Redesigning a two-helix face against a dehydrogenase domain

The surface covered here is strongly basic along one side and greasy along the other. Lysines, arginines and a histidine line the basic side, while the greasy side offers tryptophan, cysteine and alanine, with a lone glutamate nearby. The target is the 6-phosphogluconate dehydrogenase NADP-binding domain-containing protein from Pseudobutyrivibrio. The binder is a small helical protein that lays its first and fourth helices across this surface.

The structures are computed models, and every effect on binding described here comes from a structure prediction model's own assessment of the interface, not from an experiment.

Target sequence: MSRILRQLKKHDKDICIYGLGKMGACMFWSFRECGMQEDYYADKDPNKQNLNIDGIKCISFDDLLKKDRSIILIVALYDYKSVVKSFVTMGFKNVYNYKEVLHAIRKEPKRNFKQIRSYEEAYKVKQVVKEWLCRGVKLNINDLLEG
Starting binder sequence: SDKERVLELADEAEDIIIDFDDDFNKETKKKFISKLKELKKILKSNKELIKILENVEKVYNLAVKVKSKKKPNKELLEDLIFEAFINLKKIESN

Backbone model:
């Protein structure tokens, strides 16, 4: 098991997923597949702050900056590079981008994870992602296929 | 088993999609299309999943066209990558 996954599964530090957009939804789904649990989300968009995602609060950027610098931050933004650098510059010690986490998950044998095991659990995950999409994460596939 | 192979293929396809923005070339395209082809073969009797796989292929081909532009539209590319990823997750969750 990779260092990233051992750290996330040990869960002796807060785990924050930064970004309540498309890549945040990808991270949510992948955490549920792996039996990992995030503690809160964070986002700079005030309209997303204090939202409840599967019983998990999205905190403000100001509240995030008050957190212990040893927390685990996963930057779940498509264009994550400058944000990762900013958090590292601010002194956060455990900053990852979403690709690093997803690649670590993909490299593990599936038997090492608590996968989604019931219809009810799978349905719940799909409903949370669907609600996430309704908040403005839309793809107009018909416009894309015009040709 | 077929179930295990489907999960493996879908995971490998997701890995290619995750890196699409940073690591796209002839070889990654060939691998992605090959994995979709094998998935379609295994799942050929499931019309619902075949439709999803066909949509993934269409979305991927669009992403290739967008990525090939001199100034790729990042927002559109993100939308296409996300759509491909979510639909591959649907294949895995059956």
């Amino acid at each position: 098991m990779s260092r990233i996954l051992r750290q996330l599964k040990k869960h002796d530090k807060d785990i924050c997923i930064y970004g309540l957009g498309k890549m945040g939804a990808c991270m949510f789904w992948s955490f549920r597949e792996c039996g990992m649990q995030e503690d809160y989300y964070a986002d700079k968009d005030p309209n997303k702050q204090n939202l409840n995602i599967d019983g998990i609060k999205c905190i403000s950027f100001d509240d995030l900056l008050k957190k212990d610098r040893s927390i685990i931050l996963i930057v779940a933004l498509y264009d994550y590079k400058s944000v990762v650098k900013s958090f590292v510059t601010m002194g956060f010690k455990n900053v990852y981008n979403y690709k690093e986490v997803l690649h670590a998950i993909r490299k593990e044998p599936k038997r090492n994870f608590k996968q989604i095991r019931s219809y009810e659990e799978a349905y719940k995950v799909k409903q949370v992602v669907k609600e996430w999409l309704c908040r403005g994460v839309k793809l107009n596939i018909n416009d894309l296929l015009e040709g | 088993s077929d179930k295990e192979r489907v999960l493996e293929l879908a995971d490998e396809a997701e890995d290619i999609i995750i890196d699409f923005d940073d690591d796209f070339n002839k070889e990654t395209k060939k691998k992605f299309i090959s994995k979709l082809k094998e998935l379609k073969k295994i799942l050929k009797s499931n019309k619902e999943l075949i439709k999803i796989l066909e949509n993934v292929e269409k979305v991927y081909n669009l992403a290739v066209k967008v990525k090939s532009k001199k100034k790729p539209n990042k927002e559109l590319l993100e939308d296409l990558i996300f759509e491909a990823f979510i639909n591959l997750k649907k294949i895995e969750s059956n």

In the starting design, helix 1 of the binder carries a run of acids. D11, E12, D15, D19, D21 and D22 face target residues such as K99, H103, R106 and K110. Helix 4 brings F82, F85 and I86 to target residues A25, C26, W29 and L102, with E78, D79 and K89 making polar contacts around them. Each design below is compared with the parent, the best design so far.

1. The first replacement is E to Y at position 92, near the end of binder helix 4. In terms of binding the target, it presumably makes the binder far inferior to the parent, which is kept. E92 sits close to the target's E33, an unfavorable pairing of two negative charges. Tyrosine removes that clash, but the model no longer places the binder with confidence, so there are no reliable new contacts to explain the loss. A bulky aromatic ring may simply fit poorly here.

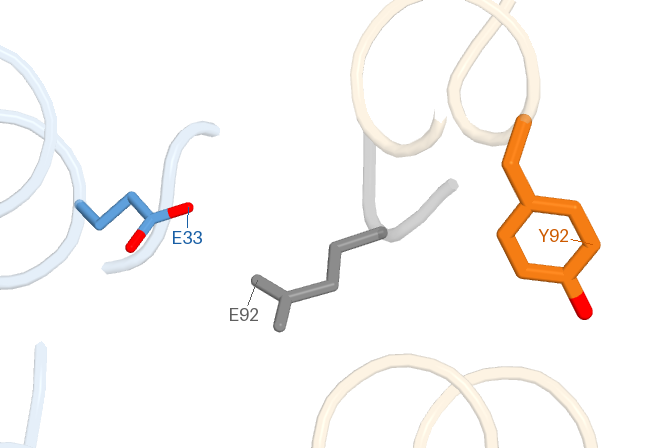
Close-up of E to Y at position 92, laid onto the earlier design's pose, with the old side chain in gray, the new one in orange and target residue E33 in blue. Dashes in these pictures mark polar contacts in a single prediction; only those that persist from model to model count as bonds in the text.

2. Next comes D to G at position 79, on binder helix 4. With this replacement, the binder may well bind the target just as before, and the parent stays. D79 forms a salt bridge with the target's K22 and also touches L139. Glycine has no side chain, so the salt bridge goes and only a faint contact with K22 remains. The likely reading is that this charge pair, at the rim of the contact, adds little overall.

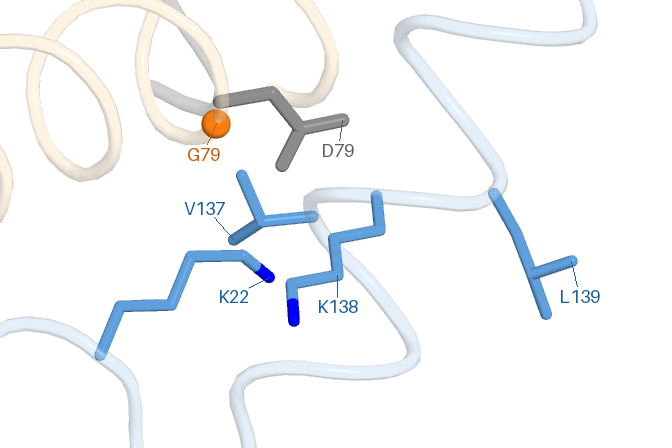
Close-up of D to G at position 79, with target residues K22, V137, K138 and L139.

3. Here K becomes R at position 89, also on helix 4. Predicted affinity after the replacement stands level with that of the parent, which is retained. K89 lies against the target's W29 and E33 and forms a salt bridge with E33. Arginine keeps the positive charge and both neighbors, and adds a hydrogen bond to S30, while the binder's F82 picks up contact with M23. Since the charge is conserved, an even result is plausible; the extra contacts bring no visible benefit.

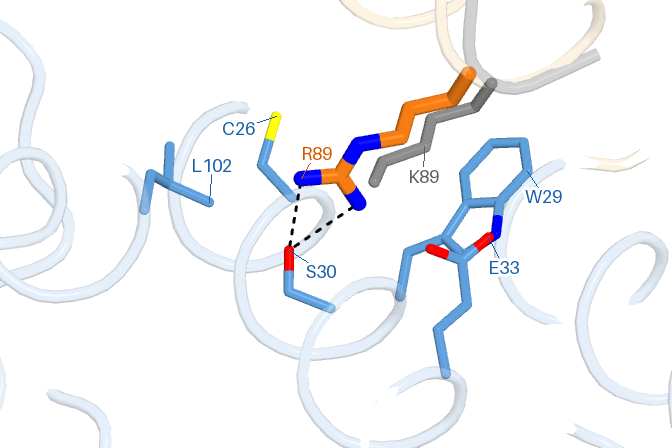
Close-up of K to R at position 89, with target residues C26, W29, S30, E33 and L102.

4. It is D to A at position 21, on binder helix 1, that is being evaluated, and the resulting binder is predicted to be a looser binder of the target than the parent, which carries on unchanged. D21 hydrogen-bonds to the target's Y78 and rests against it. Alanine still touches Y78 but cannot make that bond. Nearby, D19 gains a salt bridge with K99 and D22 a hydrogen bond to Y80, while I81 loses Y78. Losing a polar, charged group beside a basic surface probably costs more than these shifts return.

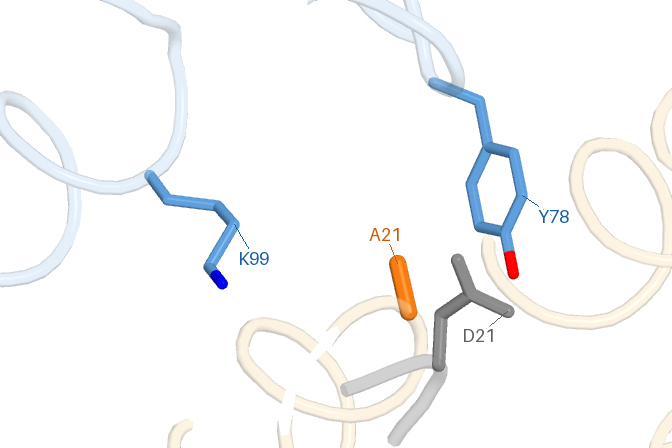
Close-up of D to A at position 21, with target residues Y78 and K99.

5. The L to I variant at position 7, near the start of binder helix 1, is predicted to gain affinity, and it becomes the new parent. L7 has no steady contact with the target. Isoleucine, equally greasy but branched closer to the backbone, rests against the side chain of K110. That added contact may account for the gain, though it is a modest change for a clear improvement.

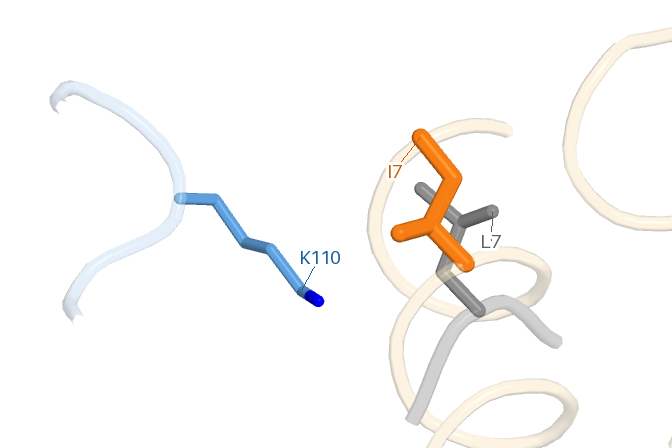
Close-up of L to I at position 7, with target residue K110.

6. Position 79 returns, this time as D to N. In terms of binding the target, this presumably makes the binder on par with the parent, so nothing is carried forward. Asparagine is nearly the same size as aspartate but uncharged. It trades the salt bridge with the target's K22 for a hydrogen bond and touches both K22 and L139. Together with the glycine result, this suggests that the negative charge at 79 is not essential.

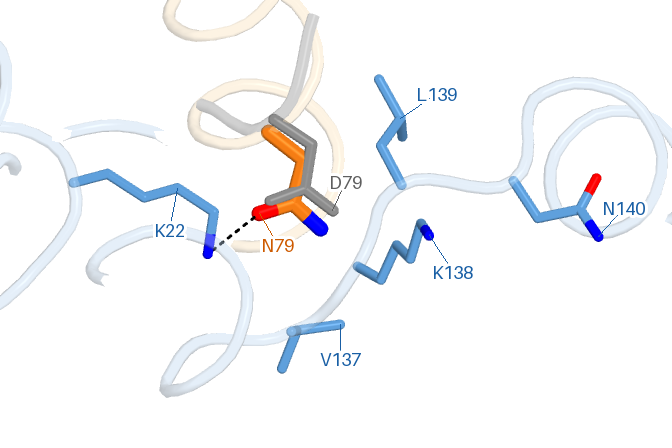
Close-up of D to N at position 79, with target residues K22, V137, K138, L139 and N140.

7. With D to S at position 11, on helix 1, the binder may well bind the target about as well as before, and the parent is kept. D11 forms salt bridges with the target's R106 and K110. Serine gives these up for a hydrogen bond to R111, and the whole binder shifts. I7 now meets F113, D19 touches H103 and D22 pairs with K81, while K89 loses its contact with E33. These gains elsewhere may offset the lost charge.

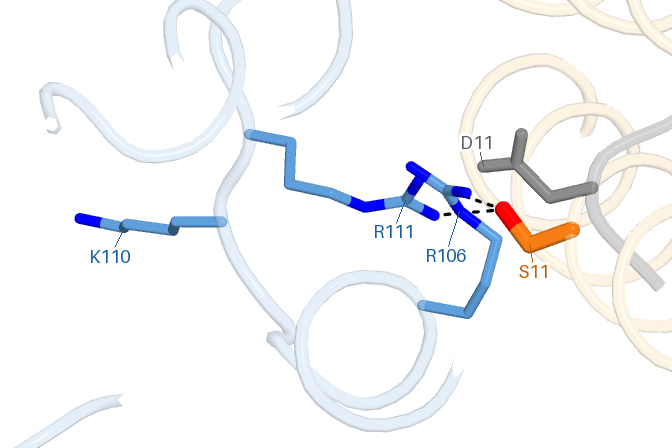
Close-up of D to S at position 11, with target residues R106, K110 and R111.

8. E is replaced by I at position 78, on binder helix 4. Predicted affinity afterward stands far below that of the parent, which remains in place. E78 lies over the target's K22 and Y78. With isoleucine there, the model cannot settle on a trustworthy placement, so the new contacts cannot be read. One plausible reason is that a greasy side chain gives the positively charged K22 a poorer partner than an acid does.

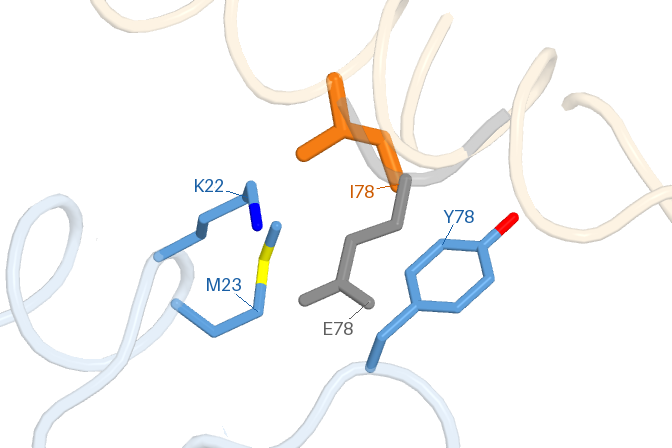
Close-up of E to I at position 78, laid onto the earlier design's pose, with target residues K22, M23 and Y78.

9. It is D to Y at position 22, on helix 1, that is being evaluated, and the resulting binder is predicted to be a much looser binder of the target than the parent, which is retained. D22 forms a salt bridge with the target's K99. Tyrosine touches Y80, K81 and K99, but brings no negative charge to the two lysines. D21 also loses its salt bridge with K99, and E78 its contact with K22. More touching surface apparently does not make up for the missing charge.

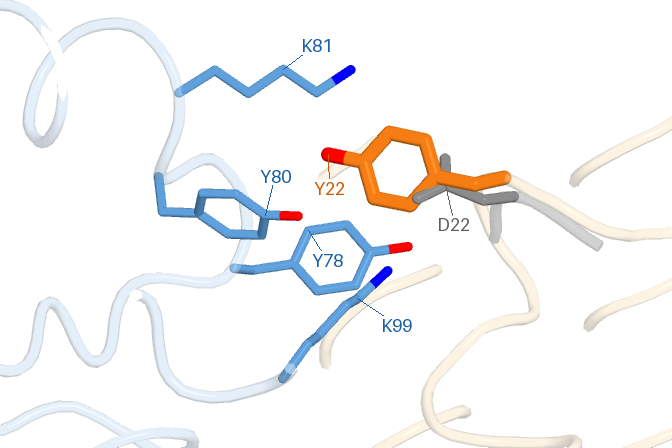
Close-up of D to Y at position 22, with target residues Y78, Y80, K81 and K99.

10. The E to L variant at position 78 is predicted to lose a great deal of affinity, and the parent stands. Unlike isoleucine, leucine here comes with a readable placement. It touches the target's M23 and Y78 but gives up K22, the binder shifts, and F85 loses L102. Greasy contact with M23 seems a poor exchange for an acid next to a lysine.

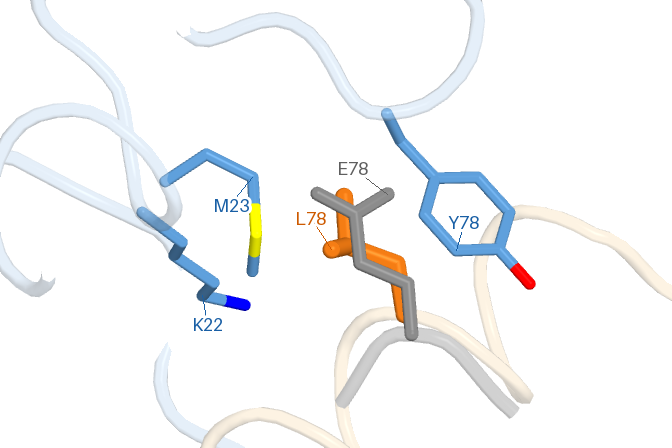
Close-up of E to L at position 78, with target residues K22, M23 and Y78.

11. At position 14, on helix 1, E becomes D. In terms of binding the target, this presumably makes the binder inferior to the parent, which is kept. E14 forms a salt bridge with the target's R106 and lies against it. Aspartate has the same charge on a shorter side chain, and it keeps no steady contact with the target. I18 also loses H103, although F82 gains M23. Reach, rather than charge alone, probably matters here.

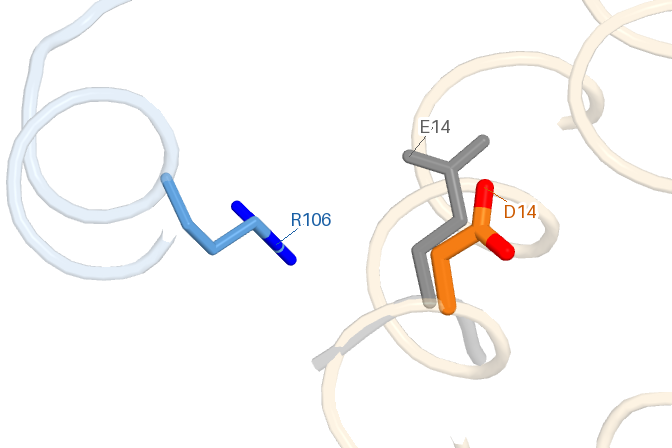
Close-up of E to D at position 14, with target residue R106.

12. With F to M at position 82, in the middle of helix 4's contact face, the binder may well bind the target far less avidly, and the parent stays. F82 touches the target's K22, A25, C26, L133 and L139. Methionine keeps K22 and C26 and adds M23, but loses the others; I86 gains L133. The flexible, unbranched side chain probably fills this greasy site less well than a flat aromatic ring.

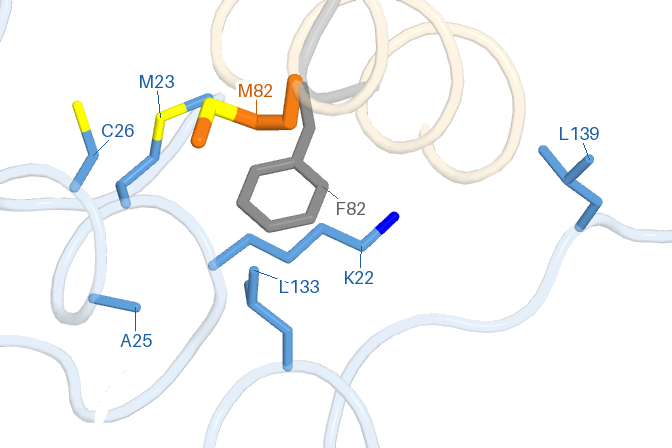
Close-up of F to M at position 82, with target residues K22, M23, A25, C26, L133 and L139.

13. L is replaced by A at position 77, on helix 4. Predicted affinity afterward stands far below that of the parent, which is unchanged. L77 only grazes the target's Y78, and alanine loses even that. E78 also lets go of K22 and I81 of Y78, while D22 gains K81 and S93 gains K126. The direct contact is too slight to explain so large a drop. Perhaps the bulk of leucine helps hold the binder's own helices together.

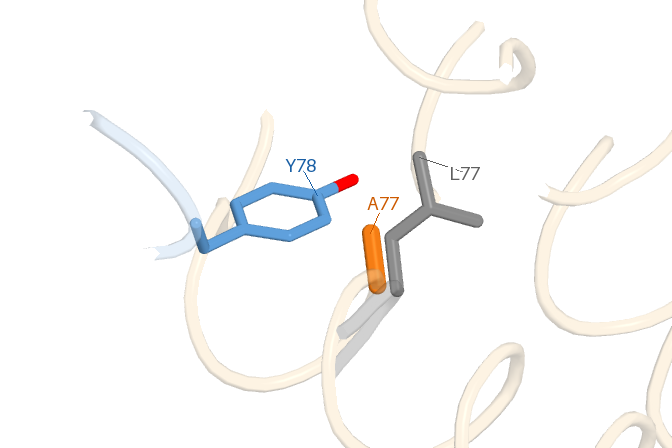
Close-up of L to A at position 77, with target residue Y78.

14. It is I to L at position 86, on helix 4, that is being evaluated, and the resulting binder is predicted to be a looser binder of the target than the parent, which is retained. Both side chains rest against the target's W29, and both are greasy and equal in size. The listed contacts therefore do not explain the result; a difference in how the two branched shapes fit is possible, but unproven.

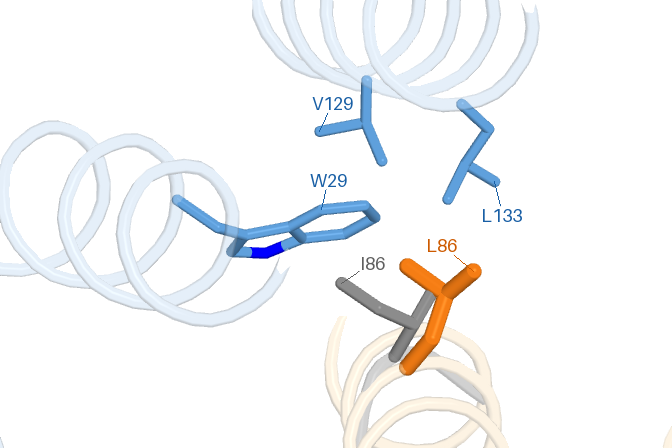
Close-up of I to L at position 86, with target residues W29, V129 and L133.

15. The E to A variant at position 78 is predicted to lose much of its affinity, and the parent continues. Alanine still touches the target's Y78 but no longer reaches K22. Isoleucine, leucine and alanine differ widely in size, yet all fare badly here. What they share is the absence of glutamate's charge, which is the likeliest common cause.

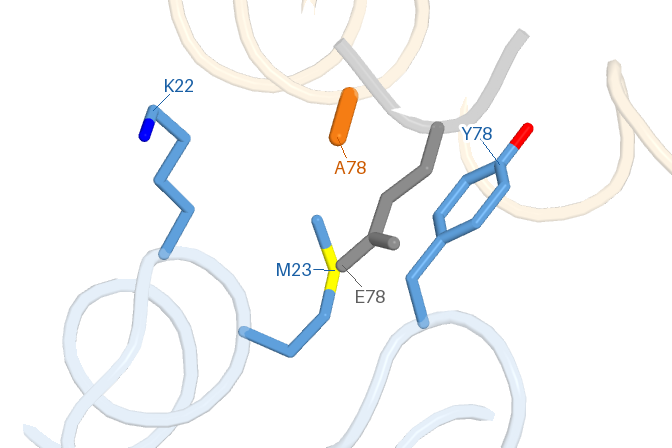
Close-up of E to A at position 78, with target residues K22, M23 and Y78.

16. Position 82 is revisited with F to L. In terms of binding the target, this presumably makes the binder far inferior to the parent, which is kept. Leucine holds on to the target's K22, C26 and L133 but loses A25 and L139, while E78 gains M23. Like methionine, it is greasy but lacks the ring, so the site seems to call for an aromatic side chain and not just any greasy one.

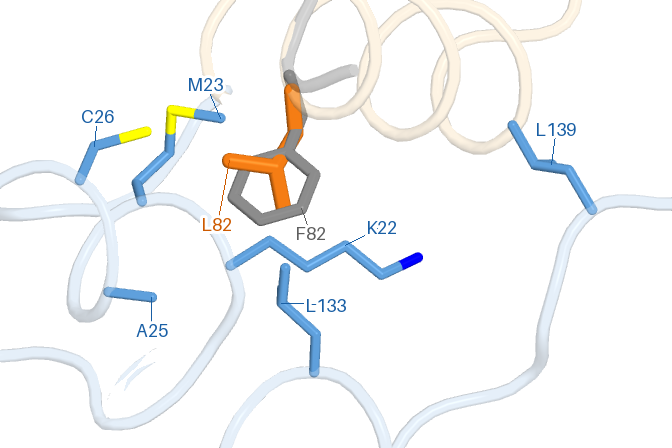
Close-up of F to L at position 82, with target residues K22, M23, A25, C26, L133 and L139.

17. Position 92 comes back as E to Q. With this replacement, the binder may well bind the target more avidly, and it becomes the new parent. Glutamine is close to glutamate in size but uncharged, so the clash with the target's E33 is gone, and it now touches F113. The binder shifts as well: I7 meets F113, D11 swaps K110 for R111, and D22 pairs with K81, while K89 loses W29. Relief from the repulsion is a likely contributor, though the shift may matter too.

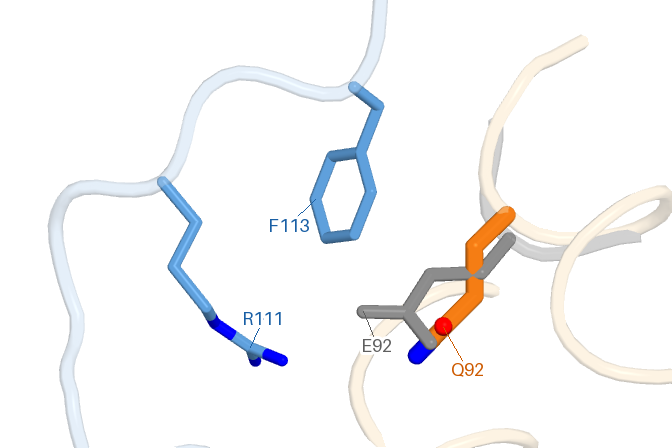
Close-up of E to Q at position 92, with the old binder laid onto the new pose and target residues R111 and F113.

The overall best is this last design, which combines L to I at position 7 with E to Q at position 92. It is predicted to bind far better than the starting design, and its modelled interface is confident.

Final binder sequence: SDKERVIELADEAEDIIIDFDDDFNKETKKKFISKLKELKKILKSNKELIKILENVEKVYNLAVKVKSKKKPNKELLEDLIFEAFINLKKIQSN

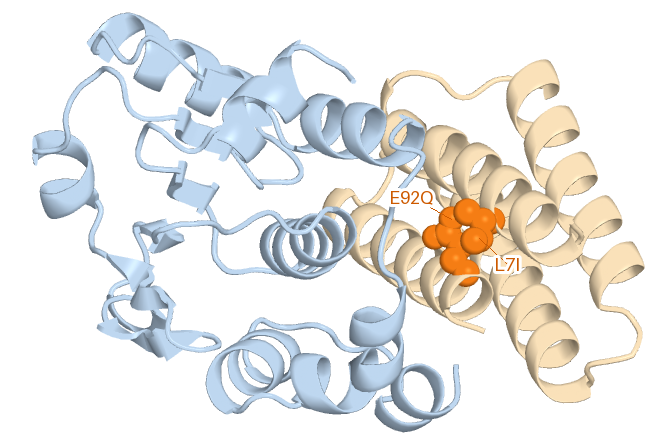
The whole final complex, with the target in pale blue, the binder in pale orange and the side chains that differ from the start as orange spheres.

What this target wants from a binder, as far as the predictions go, is an acidic helix beside a greasy one. On helix 1, they favor acids facing the target's K81, K99, H103 and R106. Position 14 prefers glutamate to the shorter aspartate, position 21 prefers aspartate to alanine, and position 22 prefers aspartate to tyrosine. Position 11 is more forgiving, since serine does about as well, and position 7 favors isoleucine over leucine.

On helix 4, the predictions favor phenylalanine at 82, against A25, C26 and their neighbors; leucine and methionine both fall far short. Glutamate at 78, beside K22, should stay, as every uncharged, greasy replacement tried there costs a great deal. Leucine at 77 and isoleucine at 86 are also worth keeping, though their contacts do not say why. Position 89 accepts lysine or arginine near E33, and position 79 tolerates aspartate, asparagine or glycine.

At position 92, the predictions favor an uncharged polar side chain of moderate size: glutamine over glutamate, with tyrosine far worse. The things to avoid are a negative charge next to E33, greasy side chains in place of the acids that face the lysines, and loss of the aromatic ring at the center of helix 4.